The target was the bacterial sulfur carrier protein ThiS.

Target sequence: MRITINGNPSDVPDGLTVAALLQHLGLHGPVAVERNREVVPRAEHSTTAVAGGDQIEIVHFVGGG

Starting binder sequence: SAIIRKRVKRLLKAMQVFRESAKEQGREKETKALKEIIEIIKEALKNPDPDVEELKNKMKEALKKYGIPAIVGLDYPFERIRQ

The predicted pose of the binder on its target:
């Protein structure tokens, strides 16, 4: 499916949750996620589905240390 | 303006969630930096028309103080306005 991540168009596997999207992107550290301009609570990452056309904003630290 | 204030409130929510995520992962210096950033945002919200550039500069200085190079997505409520 086609989504937007931090303003960049991206092709990702179908059927991802927010949690699975973060794993797909290799983002294992601290994050905040907005889906379509609404913050996704961390407890809902594993149950919130990502759909084609979604606008995803991911806040995370640079330097993946 | 009311639009800017709404965007600053979105940033506050995002930083609070981000800080809790850092805290849960034991990232002590990041948690402290985000606490300072949250207070900077709260102080800016006391003004009904917050100065966005001053806010951005204060947040960047807080990151520098704690030796944190950058946050991806820090400016997104102000830079990717679609509605």

All structures and binding outcomes described here were predicted by computation, not measured.

## Mutant 1: E30->I/R82->H

Judged against the starting design, E30->I/R82->H conferred greatly diminished predicted binding. In binder helix 2, I30 touched target F61 as the glutamate had, while position 82 in helix 4 made no lasting target contact either way. However, binder F18, L34 and I71 all lost F61. Disturbed packing around that ring may explain the decline, though neither edit could be singled out. Both were discarded.

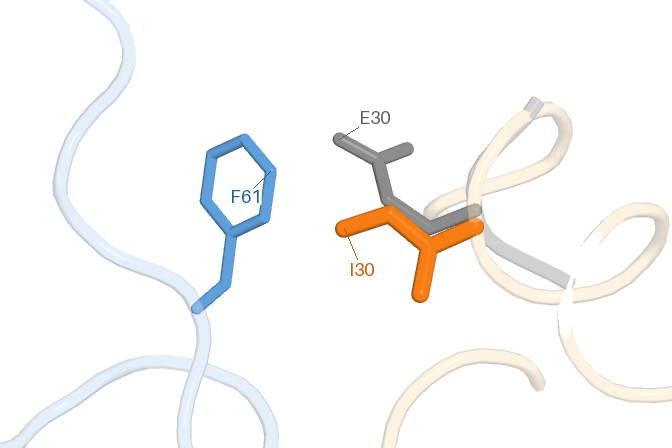
E30->I beside target F61, with the old side chain in gray, the new one in orange and target residues in blue. Only one of the repeated predictions is pictured each time, with dashes for its possible hydrogen bonds; only those that persist from model to model count as bonds in the text.

## Mutant 2: F18->D

As a result of F18->D, predicted affinity decreased sharply. From binder helix 1, F18 had rested against target P30, V31, V59, H60 and F61, a largely nonpolar patch. The aspartate mutant could not be placed reliably on the target, plausibly because burying a charge there costs hydration and offers little in return. F18 stayed.

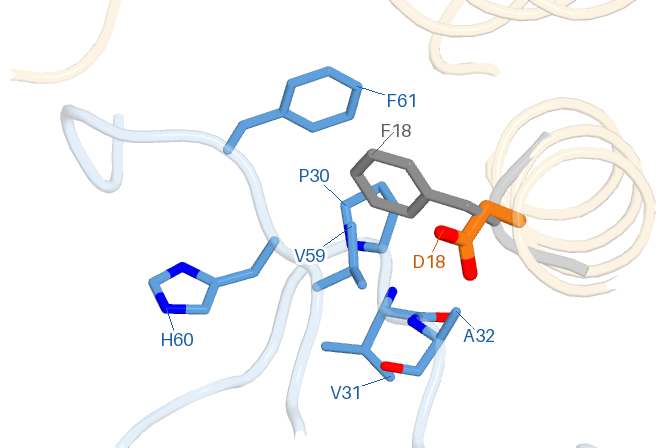
F18->D laid onto the earlier design's pose, with target P30, V31, A32, V59, H60 and F61.

## Mutant 3: F18->L

When F18->L was introduced, the prediction was tighter binding. Leucine kept target P30, V31, V59 and F61, giving up only H60. The patch therefore seemed not to require an aromatic ring, although the contacts did not show why leucine came out ahead. This mutant became the running best.

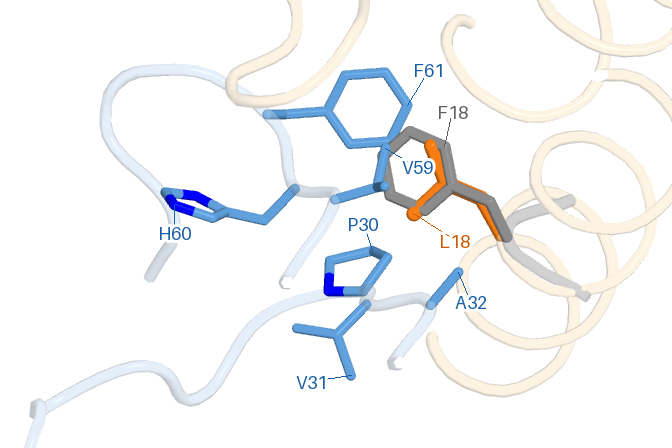
F18->L with target P30, V31, A32, V59, H60 and F61.

## Mutant 4: V17->Y/L18->V

If V17->Y/L18->V were made, the prediction went, binding would be severely compromised. In helix 1, binder position 17 traded target A32 for V39 and P41, while V18 kept leucine's partners and added A32. Tyrosine may have been too bulky, or the short, beta-branched valine may have suited the helix poorly. The mutant could not separate these possibilities, and both edits were dropped.

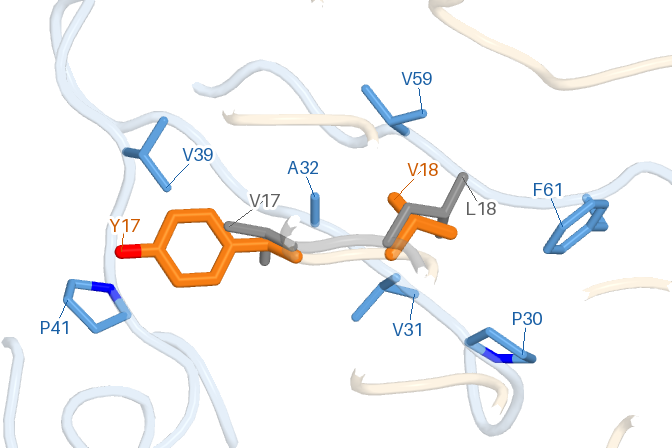
V17->Y/L18->V with target P30, V31, A32, V39, P41, V59 and F61.

## Mutant 5: P77->T/E79->K

Judged against the running best, P77->T/E79->K conferred improved predicted binding. Neither original residue, both in binder helix 4, had held a stable target contact. T77 only grazed target E57 and V59, and K79 stayed clear.

Nearby, binder I71 reached target V59, and binder Y76 took over target N6 and G7 from binder R80. Removing a proline may have let the helix settle differently, or the charge reversal may have suited the target's glutamates. Neither edit was isolated, and both joined the running best.

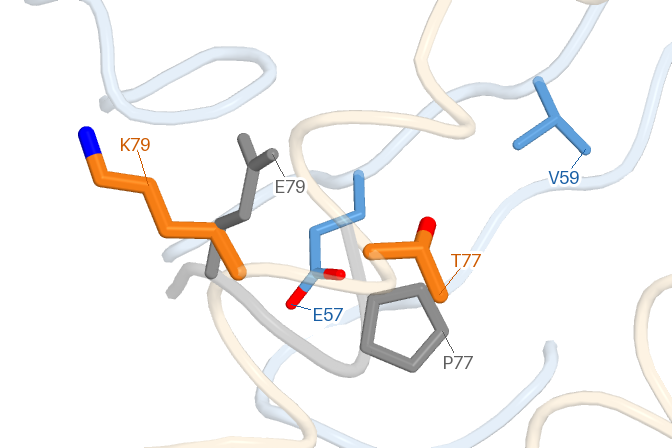
P77->T/E79->K with target E57 and V59.

## Mutant 6: L18->W

As a result of L18->W, computed affinity fell steeply. Tryptophan kept target P30, V31 and F61, added A32, V59 and H60, and hydrogen-bonded to the P30 backbone. Yet binder V17 lost target A32, I71 lost V59, and V72 lost V62. The large ring probably made its contacts by crowding its neighbors. L18 stayed.

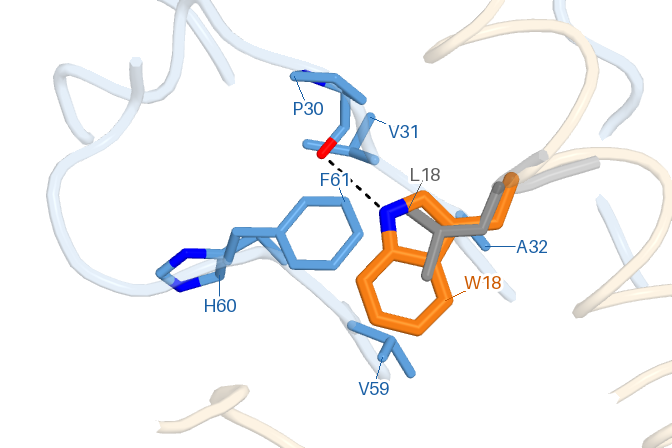
L18->W with target P30, V31, A32, V59, H60 and F61.

## Mutant 7: E30->D

With E30->D introduced, the model showed looser binding. Aspartate kept the negative charge and still touched target F61, so the contacts did not explain the loss. Glutamate's extra methylene may cover the ring better, and it generally suits a helix better too. E30 was retained.

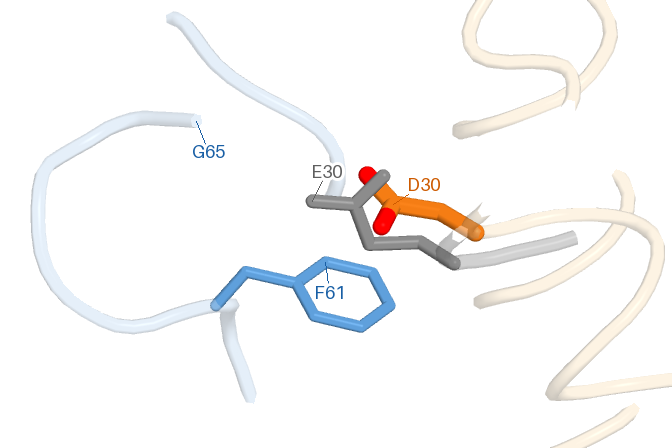
E30->D with target F61 and G65.

## Mutant 8: E24->D/G73->V

Making E24->D/G73->V was expected to compromise binding heavily. In binder helix 1, D24 preserved the salt bridge to target R42. Binder G73, in a loop, had only skimmed target N6, I58 and V59, whereas valine pressed against N6 and V59. The loop may need glycine's small size or backbone freedom, but the shortened acid could also have contributed. Neither edit was kept.

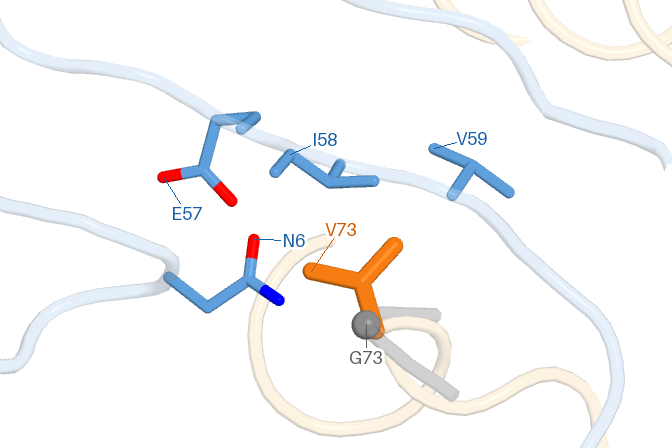
G73->V with target N6, E57, I58 and V59.

## Mutant 9: R10->F

Judged against the running best, R10->F conferred much weaker modelled binding. From binder helix 1, R10 had lain along target E34 and R37 and formed a salt bridge with E34. Phenylalanine hardly reached either. Although it removed the like-charge pairing with R37, that relief apparently could not repay the lost salt bridge and packing. R10 stayed.

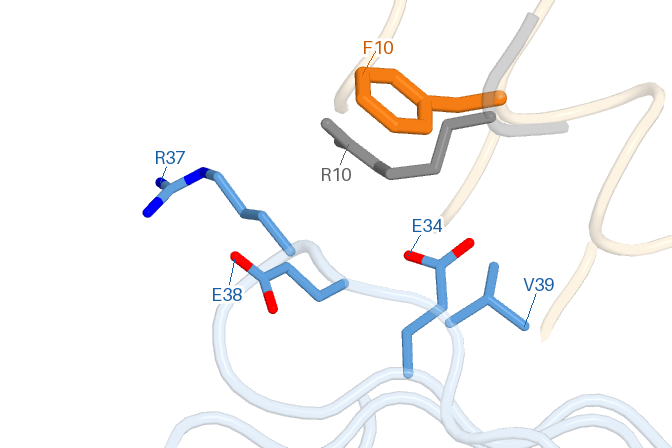
R10->F with target E34, R37, E38 and V39.

## Mutant 10: Y76->R

As a result of Y76->R, predicted affinity increased. In binder helix 4, tyrosine had leaned on target N6, G7 and E57. Arginine gave up G7 but kept the others, adding a hydrogen bond to the N6 backbone and a salt bridge with E57. Binder R80 also gained a salt bridge with target E34 and contact with E57. A long, positive hydrogen-bond donor seemed well matched to this acidic surface, and the mutant became the running best.

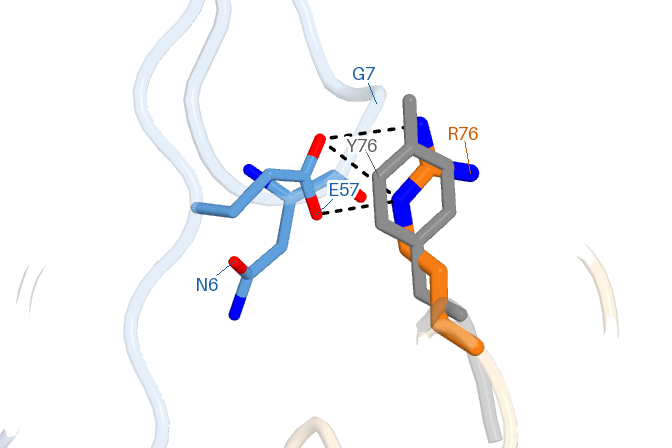
Y76->R with target N6, G7 and E57.

## Mutant 11: A22->F/R76->L

When A22->F/R76->L was introduced, the model showed far looser binding. L76 still touched target N6 but lost the backbone hydrogen bond and the E57 salt bridge. In helix 1, F22 kept alanine's contact with target P30 and added F61, while binder S21 and Q25 lost hydrogen bonds to the backbones of target V31 and H28, respectively. Lost charge pairing and a crowded helix were both plausible causes, and the pair was discarded.

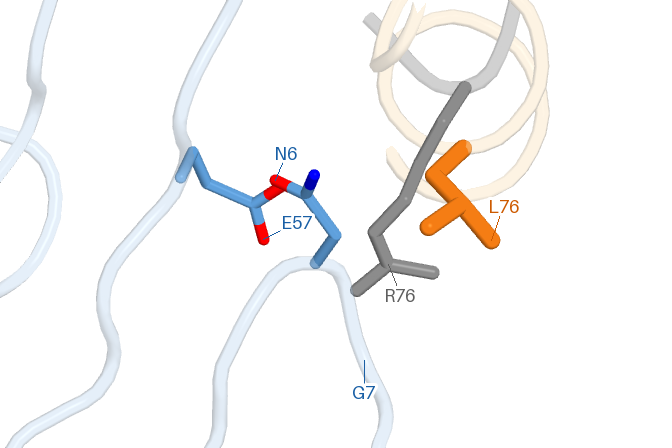
R76->L with target N6, G7 and E57.

## Mutant 12: I68->T/I71->F

If I68->T/I71->F were made, binding would probably be compromised, according to the model. Both positions lay in the binder loop before helix 4. T68 still met target F61, and F71 kept V59 and F61 while adding H60. With no partner lost, the contacts gave no clear reason, though a polar threonine or a bulkier ring might fit less snugly. Both isoleucines stayed.

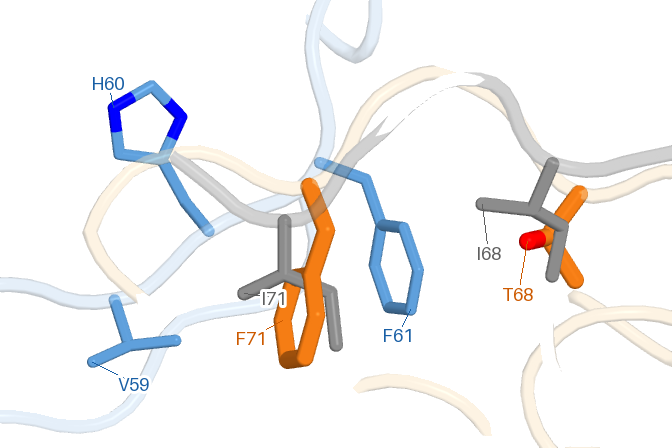
I68->T/I71->F with target V59, H60 and F61.

## Mutant 13: E20->Y/I71->Q

Judged against the running best, E20->Y/I71->Q conferred greatly diminished predicted binding. In binder helix 1, Y20 lay against target R42 as glutamate had, but without a complementary charge. Q71 kept target F61 and lost V59, putting a polar amide on a nonpolar surface. Either change could have been costly, and neither was carried forward.

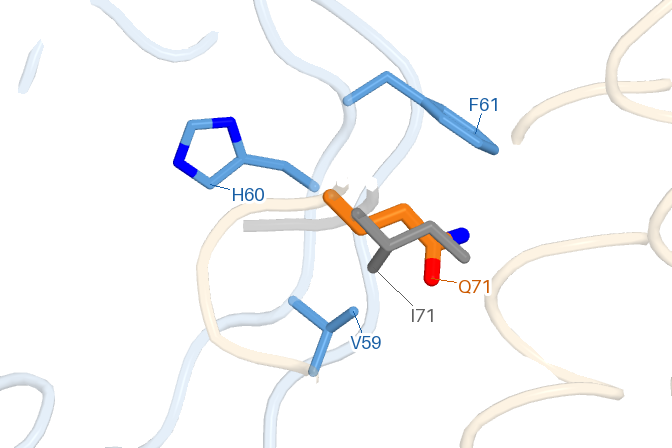
I71->Q with target V59, H60 and F61.

## Mutant 14: L18->F

As a result of L18->F, predicted affinity roughly held. The restored phenylalanine touched target A32, V59 and H60 as well as leucine's P30, V31 and F61, with no clear benefit. Leucine's earlier advantage thus did not recur alongside the helix 4 edits, suggesting that it depended on context. L18 remained in the running best.

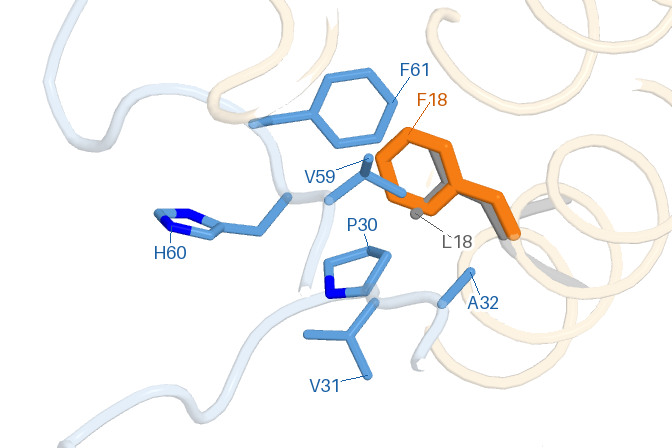
L18->F with target P30, V31, A32, V59, H60 and F61.

## Mutant 15: L18->W

When L18->W was introduced again, now with R76 present, the prediction was much looser binding. Tryptophan again spread across the patch and hydrogen-bonded to the backbone of target P30, while binder V17 again lost target A32 and I71 lost V59. The repetition supported a size limit, with room for leucine or phenylalanine but not tryptophan. The edit was rejected.

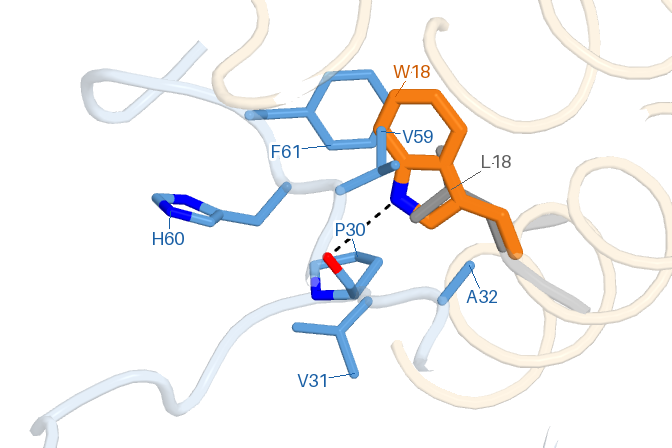
L18->W with target P30, V31, A32, V59, H60 and F61.

## Mutant 16: V72->T

Making V72->T was expected to leave binding about untouched. This binder loop residue kept its backbone hydrogen bond and its contact with target H60, although it lost V62 and binder I71 lost target V59. Threonine resembles valine in shape, and a bond between backbones needs no particular side chain, which may explain the tolerance. V72 was retained.

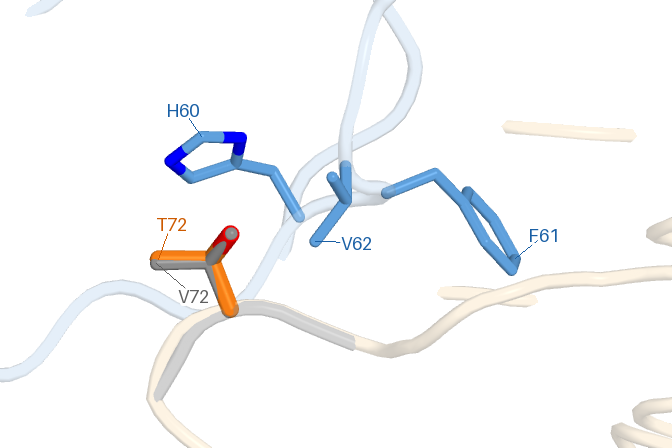
V72->T with target H60, F61 and V62.

## Mutant 17: E24->A/Q25->N

Judged against the running best, E24->A/Q25->N conferred essentially no change in predicted binding. At the end of binder helix 1, A24 gave up the salt bridge to target R42. N25 still rested on target G29 and P30 but lost the hydrogen bonds to the H28 and G29 backbones. These polar links appeared dispensable, perhaps because water readily replaces them. The running best stood.

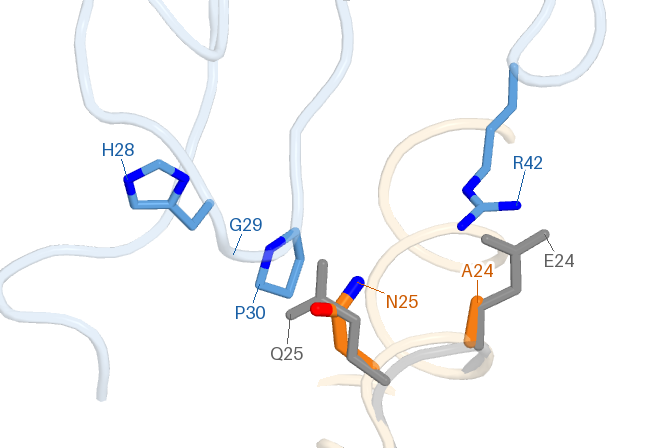
E24->A/Q25->N with target H28, G29, P30 and R42.

## What the target wants from a binder

The best design overall was mutant 10, carrying F18->L/Y76->R/P77->T/E79->K. Its predicted binding was far better than that of the starting design, and its interface was modelled with confidence.

Final binder sequence: SAIIRKRVKRLLKAMQVLRESAKEQGREKETKALKEIIEIIKEALKNPDPDVEELKNKMKEALKKYGIPAIVGLDRTFKRIRQ

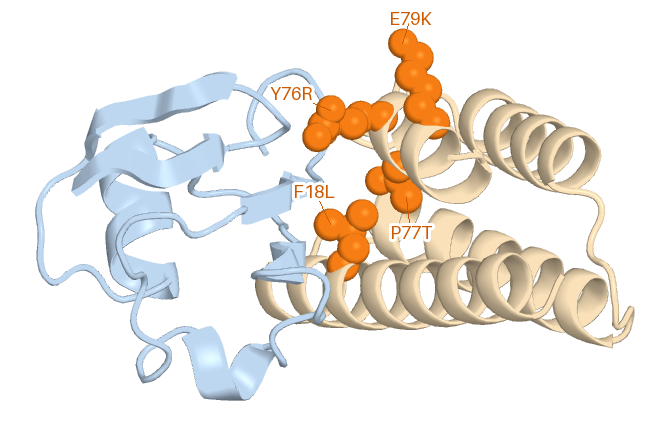
The final complex, with the target in pale blue, the binder in pale orange and side chains that differ from the start as orange spheres.

The predictions favored close, nonpolar packing over target P30, V31, V59 and F61. Binder position 18 was central and did best with leucine or phenylalanine. Binder E30, L34, I68 and I71 surrounded target F61, and glutamate at 30 was preferred to aspartate. Hydrogen bonds from binder S21 and V72 to the backbones of target V31 and H60 flanked this patch.

Opposite target E34 and E57, the predictions favored long, positive side chains. Arginine outperformed phenylalanine at binder position 10 and tyrosine at 76, with R80 adding a salt bridge. T77 and K79 helped as a pair, while positions 24, 25 and 72 tolerated the alanine, asparagine and threonine tried in mutants 16 and 17.

The clearest things to avoid, by these predictions, were aspartate or tryptophan at binder position 18 and loss of the arginine at 10. Enlarging V17, A22 or G73, or replacing I68 or I71, also went with weaker predicted binding, though only in paired edits. Touching more of the target was no advantage in itself, and matching its shape and charge appeared to matter more.